# Substitutions in a minibinder against a GFA family protein

Our target is a GFA family protein from an unclassified Phenylobacterium.

Target sequence: MSGMDLPLTGGCLCGAVRFEVAAEPLVAFACCCTECQRASGSAFSMSVLVRKDAFRLVAGEPRRWLRPGPSGKPSAQYSCPTCSARTHAEPGYSDEVVSIRVGALDAARQIAPGAFFWLREAPAWFRPPKDVLAYETNPADLTPVGEAWRAAQAT

Starting minibinder sequence: DPDEKNDEESENESEPERIIRLYRKDIRKAKIDPKKRKKLFKQARKALKLMLSGKNEKARKLLEKLLKKIRKLYKKLLKEDKKILKKISAV

The two are predicted to dock like this:
Amino acid sequence: MSGMDLPLTGGCLCGAVRFEVAAEPLVAFACCCTECQRASGSAFSMSVLVRKDAFRLVAGEPRRWLRPGPSGKPSAQYSCPTCSARTHAEPGYSDEVVSIRVGALDAARQIAPGAFFWLREAPAWFRPPKDVLAYETNPADLTPVGEAWRAAQAT
Amino acid sequence: DPDEKNDEESENESEPERIIRLYRKDIRKAKIDPKKRKKLFKQARKALKLMLSGKNEKARKLLEKLLKKIRKLYKKLLKEDKKILKKISAV
Repeated sequence: MSGMDLPLTGGCLCGAVRFEVAAEPLVAFACCCTECQRASGSAFSMSVLVRKDAFRLVAGEPRRWLRPGPSGKPSAQYSCPTCSARTHAEPGYSDEVVSIRVGALDAARQIAPGAFFWLREAPAWFRPPKDVLAYETNPADLTPVGEAWRAAQAT
Repeated sequence: DPDEKNDEESENESEPERIIRLYRKDIRKAKIDPKKRKKLFKQARKALKLMLSGKNEKARKLLEKLLKKIRKLYKKLLKEDKKILKKISAV
């Protein structure tokens, strides 16, 4: 995929909540853990991470829910109060990023994950794409995933 | 911010305007601090004014410096992004 045009734009299903991203995302990934399945209603969730200082709400006030996290730091999850669509999170694992649901981006169809995490919990029918990084649980860190994702964006 | 929005091609755009549109696209892709991008957009506008007033050599030198600055800032961004990603081991 050639470079994405900035700003990236996105929002909820009904249009009441809108946001912009002024810089290229650091990474995209999918997570197959059972919590992500339950939270997304799908076989896996898909997220991009962006720098917090590049993320801006441009319309609406999303509903905030504090979710307990495995690290002991809560994640602030955001959704539209009108249509319930989840848009983004302030994750507990980093104060420097915002996590965006890929489906909330207007360009969602152009975004592929750099890796699949938690394949141990994936539905039995699911097989990840052959040429994408795949982990039984979490990676040691996101560095190789970010590198793979950005290399794929350049092609 | 109007600088941060994508520019559209125009059937009537001049060669200087085309050149600057391409540089502005590179600035948006640089993924650097918004204040630093704002300064680069100002340099791009200065280069356009120089070309429109016939001062093409001054514009060329300014654009050359702008490209070098973009590359330097992008390399710094990649290092900073790697530091962020290295800290994240569980999502």

Every structure and outcome here is a computed prediction, and none rests on a binding measurement.

## Trial 1: L85->A

We begin in the binder's third helix, with L85->A. The leucine packs against target L26, V27 and L142, and shares a backbone hydrogen bond with L142.

The substitution is predicted to be strongly deleterious, so the starting design remains the running best. The variant has no reliable binding pose. Alanine probably leaves too much of this hydrophobic patch uncovered.

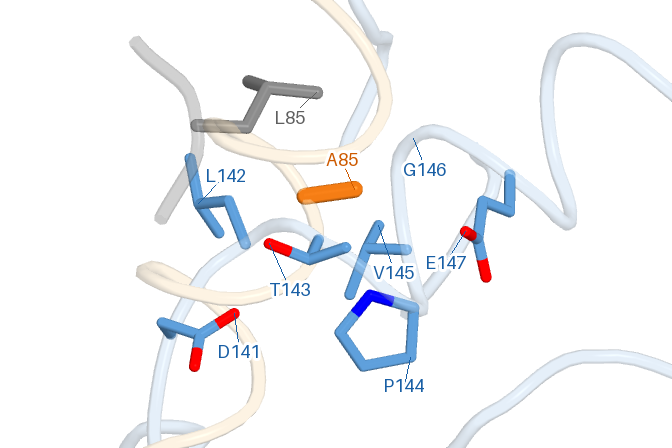
L85->A laid onto the earlier pose near target L142, T143 and G146, with the old side chain gray, the new one orange and target residues blue. Dashes in these pictures mark polar contacts in a single prediction; some don't hold up in repeat predictions, and the text doesn't count them.

## Trial 2: K25->E

Now to the first helix, where K25->E reverses the charge of a lysine that only grazes target D5.

The prediction is neutral, and we keep lysine. The glutamate makes no lasting contact with the target, and presumably there was little to lose.

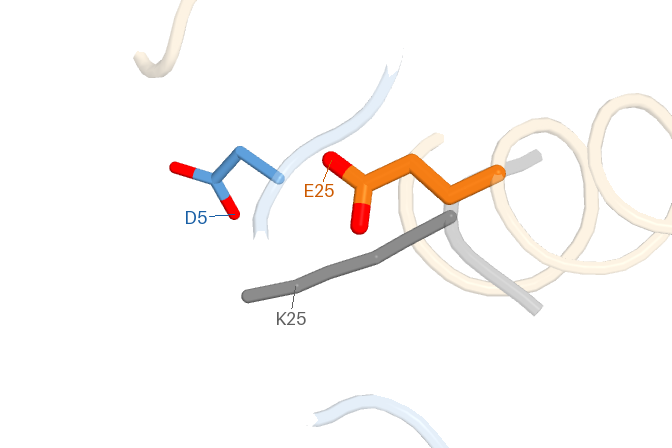
K25->E beside target D5.

## Trial 3: L78->M

Back in the third helix, L78->M replaces a leucine that rests against target R150.

This comes out neutral in the prediction, and the running best stands. Methionine also rests on R150, so either nonpolar side chain seems able to cover the arginine's hydrocarbon stem.

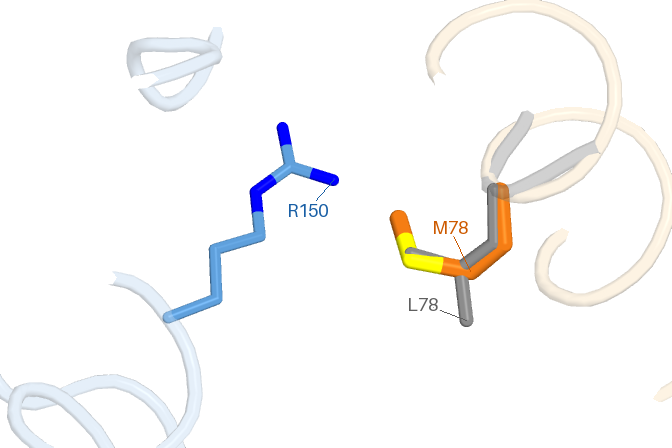
L78->M beside target R150.

## Trial 4: I88->V

Just beyond that helix, I88->V removes one carbon. The isoleucine touches target Y93, S94 and L142, and makes its own backbone hydrogen bond with L142.

Valine is predicted to be deleterious and is set aside. It keeps Y93, L142 and the hydrogen bond but loses S94, which suggests it is too short to fill the site.

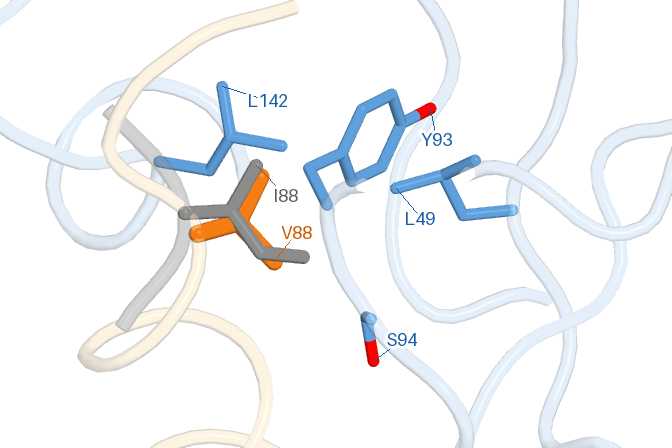
I88->V among target L49, Y93, S94 and L142.

## Trial 5: I88->L

What about the same atoms, arranged differently? I88->L moves the branch point of the side chain that sits against target Y93, S94 and L142.

The predicted effect is deleterious, so isoleucine stays. Leucine keeps the same contacts as valine and likewise misses S94. Elsewhere, binder K86 gains a hydrogen bond to target T143, while binder K82 stops packing on target E147. Apparently shape matters here as well as size.

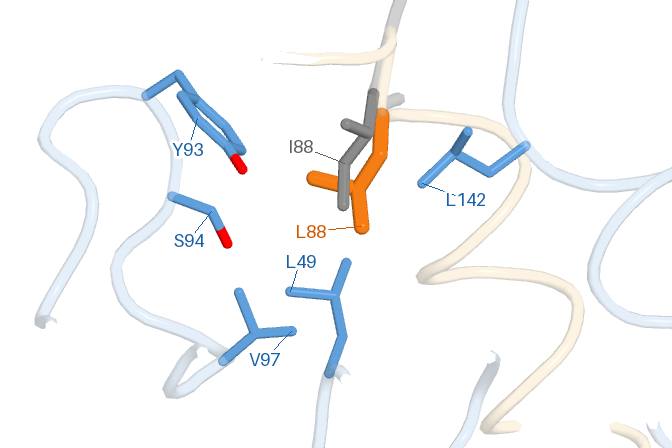
I88->L among target L49, Y93, S94, V97 and L142.

## Trial 6: L85->R

With L85->R, we put a long, charged side chain where leucine meets target L26, V27 and L142.

Arginine is predicted to be severely deleterious, and we leave it behind. No convincing pose emerges. The likely cost is forcing a bulky charged group, which needs water or polar partners, against nonpolar residues.

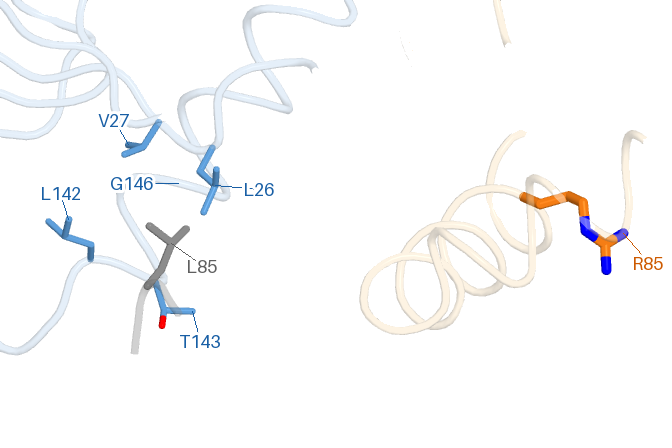
L85->R laid onto the earlier pose, with target L26, V27, L142, T143 and G146.

## Trial 7: L85->V

L85->V offers those same target residues, L26, V27 and L142, a smaller hydrophobic partner branched close to the backbone.

Here the prediction is strongly deleterious, and leucine is retained. Again there is no trustworthy pose. Taking alanine, arginine and valine together, we can infer that the position needs both nonpolar character and leucine's reach.

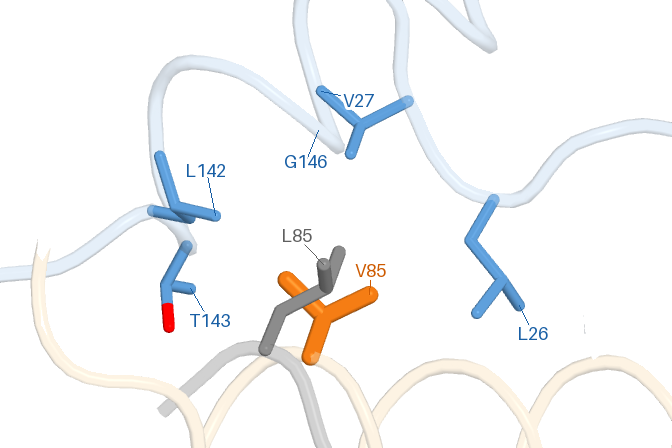
L85->V with target L26, V27, L142, T143 and G146.

## Trial 8: D81->N

One helical turn earlier, D81->N removes a negative charge. The aspartate packs on target L26 and forms salt bridges with target R51 and R150.

This substitution is predicted to be beneficial, and it joins the running best. Asparagine still packs on L26 and hydrogen-bonds to R51, though both salt bridges are gone. Binder D26 now touches target M1, and binder K82 no longer packs on target E147. Why give up salt bridges? Perhaps a neutral amide is easier to bury beside a leucine, though the contacts alone cannot settle that.

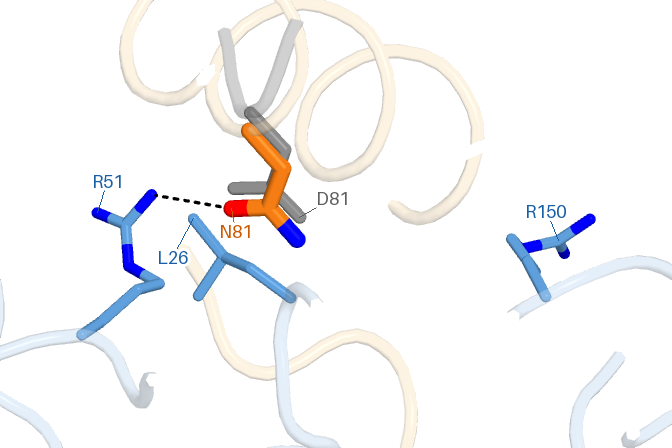
D81->N with target L26, R51 and R150.

## Trial 9: P2->E

At the binder's N-terminus, P2->E changes a loop proline that has no regular contact with the target.

We get a neutral prediction and carry on with D81->N alone. Glutamate finds no partner either, as we might expect away from the interface.

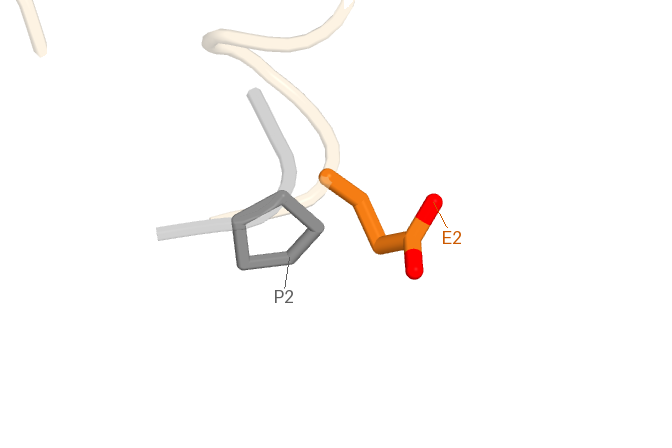
P2->E, with no target residue close enough to draw.

## Trial 10: I88->K

I88->K puts a flexible, positively charged side chain in place of the isoleucine nestled against target Y93, S94 and L142.

The effect is predicted to be heavily deleterious, and the running best is unchanged. The complex no longer has a dependable pose. Valine and leucine at least supply a hydrophobic surface, whereas lysine probably adds an unwelcome charge to a poor fit.

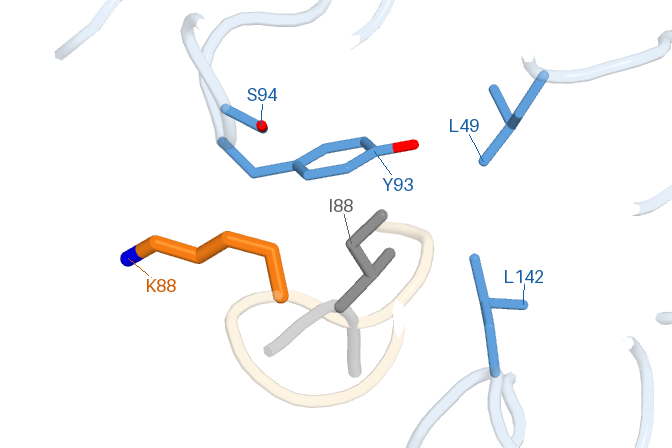
I88->K among target L49, Y93, S94 and L142.

## Trial 11: I84->F

Next, I84->F brings an aromatic ring into the third helix. In the running best, this isoleucine lies against target L26 and E96.

Phenylalanine is predicted to be deleterious, so we drop it. The ring keeps both neighbors and adds target R51 and V97, while binder S89 picks up target D141 and a hydrogen bond to L142. But binder L77 leaves R51, and binder L85 and I88 both lose their backbone hydrogen bonds with L142. The extra bulk seems to shift the binder out of its seat, at a cost the added contacts don't repay.

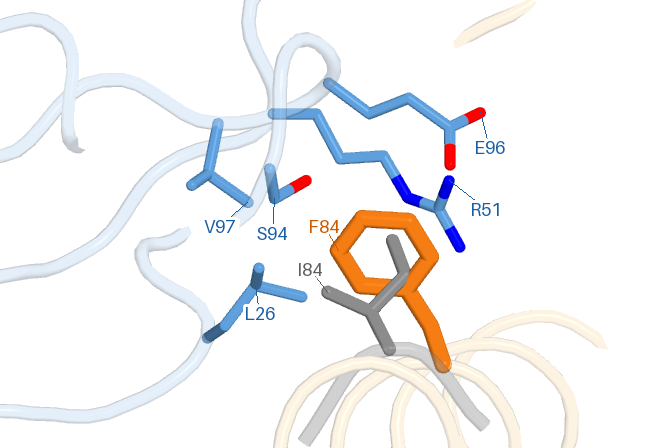
I84->F with target L26, R51, S94, E96 and V97.

## Trial 12: I70->F

Further up the helix, I70->F enlarges a residue that just brushes target M1.

The predicted outcome is deleterious, and isoleucine remains. Phenylalanine makes no sustained target contact. Binder D26 and Y74 both lose M1, and Y74 also loses its hydrogen bond to target E24. The ring may disturb the neighboring side chains that hold the target's N-terminus.

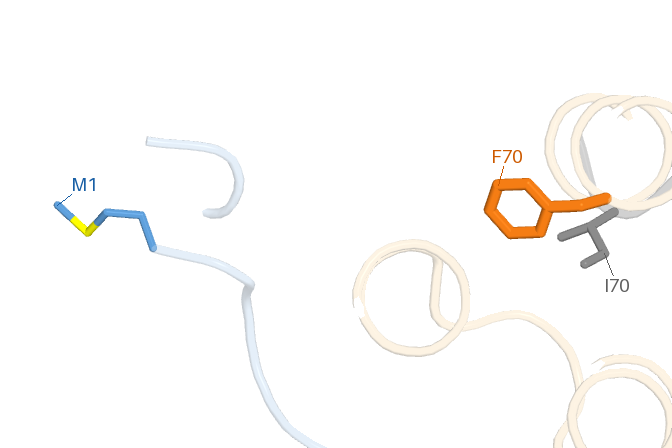
I70->F beside target M1.

## Trial 13: E4->R

E4->R reverses a charge in the binder's N-terminal loop, where the glutamate has no consistent target partner.

The substitution is predicted to be strongly deleterious, and we do not keep it. The variant cannot be placed on the target with confidence. No direct contact explains this, although an effect on the binder's fold or overall charge is possible.

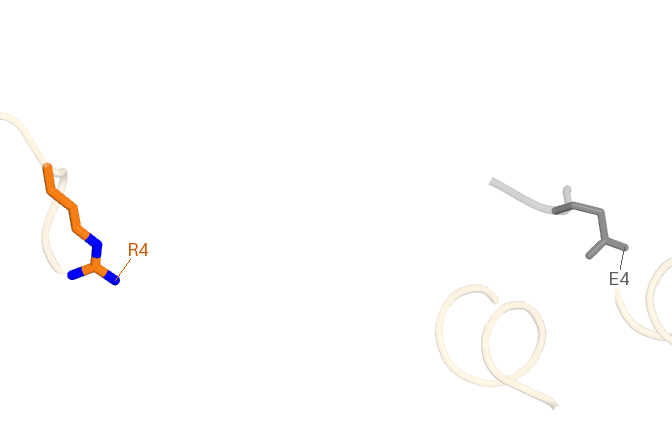
E4->R laid onto the earlier pose, with no target residue close enough to draw.

## Trial 14: I84->K

With I84->K, a lysine takes over from the isoleucine touching target L26 and E96.

For this one the prediction is severely deleterious, and the running best holds. No credible pose is found, even with an acidic neighbor on offer. Considered alongside phenylalanine, this suggests that covering L26 calls for a compact, nonpolar side chain.

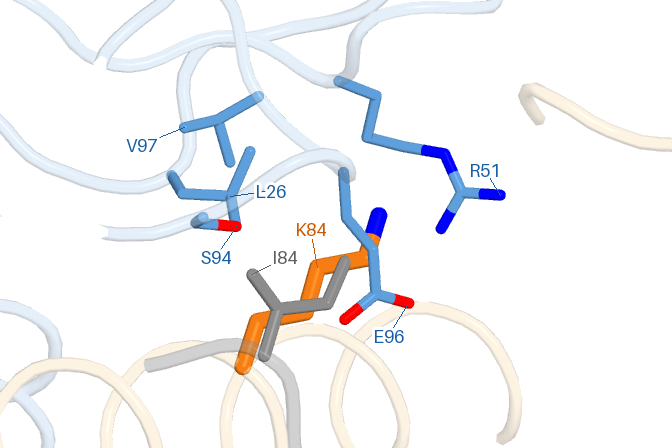
I84->K laid onto the earlier pose, with target L26, R51, S94, E96 and V97.

## Trial 15: K25->R

K25->R preserves the positive charge of a lysine that, in the current running best, forms a salt bridge with target D5.

Arginine is predicted to be neutral, and lysine stays. The new side chain has no persistent target contact. Since glutamate was also neutral in the starting design, the link to D5 probably contributes little.

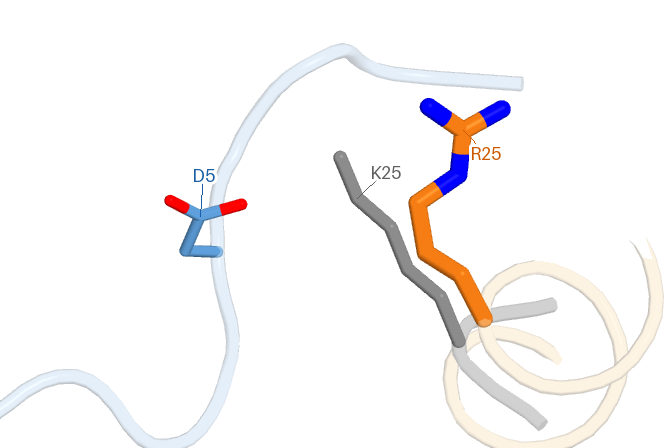
K25->R beside target D5.

## Trial 16: K36->E

In the second helix, K36->E reverses the charge of a lysine that does not regularly touch the target.

This is predicted to be strongly beneficial, and it becomes the running best. The glutamate has no steady target contact either, but other contacts rearrange. Binder R28, K29 and I32 now pack on target L6, E24 and A23, respectively. Binder N6 loses its hydrogen bond to the backbone of target L6, and binder K31 leaves target A22 and A23. An acid in this lysine-rich stretch might ease repulsion and help the neighboring loop settle, but that is conjecture.

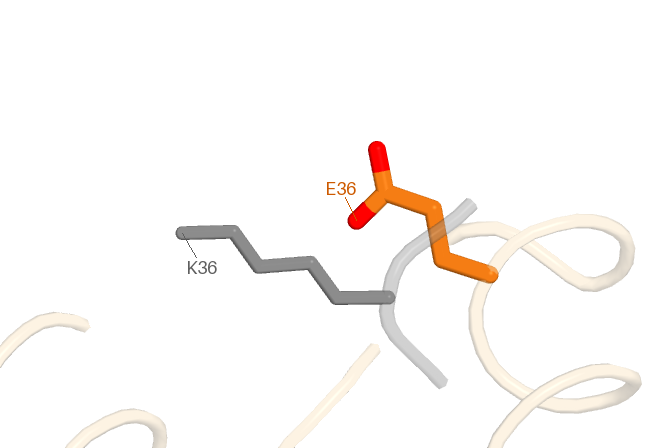
K36->E with the old binder laid onto the new pose and no target residue close enough to draw.

## What this target wants from a binder

The best design overall carries D81->N and K36->E. It is predicted to be much better than the start, with a confidently modelled interface.

Final sequence: DPDEKNDEESENESEPERIIRLYRKDIRKAKIDPKERKKLFKQARKALKLMLSGKNEKARKLLEKLLKKIRKLYKKLLKENKKILKKISAV

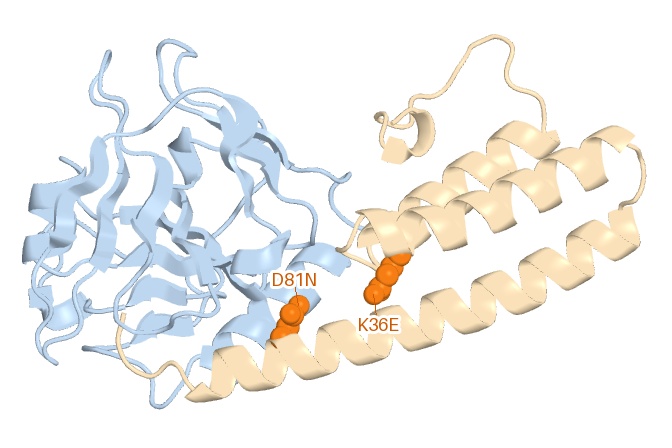
The whole final complex, with the target pale blue, the binder pale orange and the side chains of D81->N and K36->E as orange spheres.

The predictions favor a closely fitted hydrophobic core on the binder's third helix and tail. They want leucine at 85 against target L26, V27 and L142, isoleucine at 88 against Y93, S94 and L142, and isoleucine at 84 over L26. Binder V91 extends this core to target F29, Y93 and F117, though it goes untested.

Around the core, they prefer asparagine to aspartate at binder position 81, beside target L26 and R51. Isoleucine beats phenylalanine at 70, near target M1, and glutamate is strongly preferred to lysine at 36, apparently through an indirect effect. Binder positions 2, 25 and 78 tolerate the alternatives tried.

Finally, the predictions argue against positive charge at binder positions 84, 85 and 88, smaller side chains at 85 or 88, and extra bulk at 84 that comes with the loss of backbone hydrogen bonds to target L142. They also disfavor arginine at binder position 4, a reminder that a residue can matter without touching the target.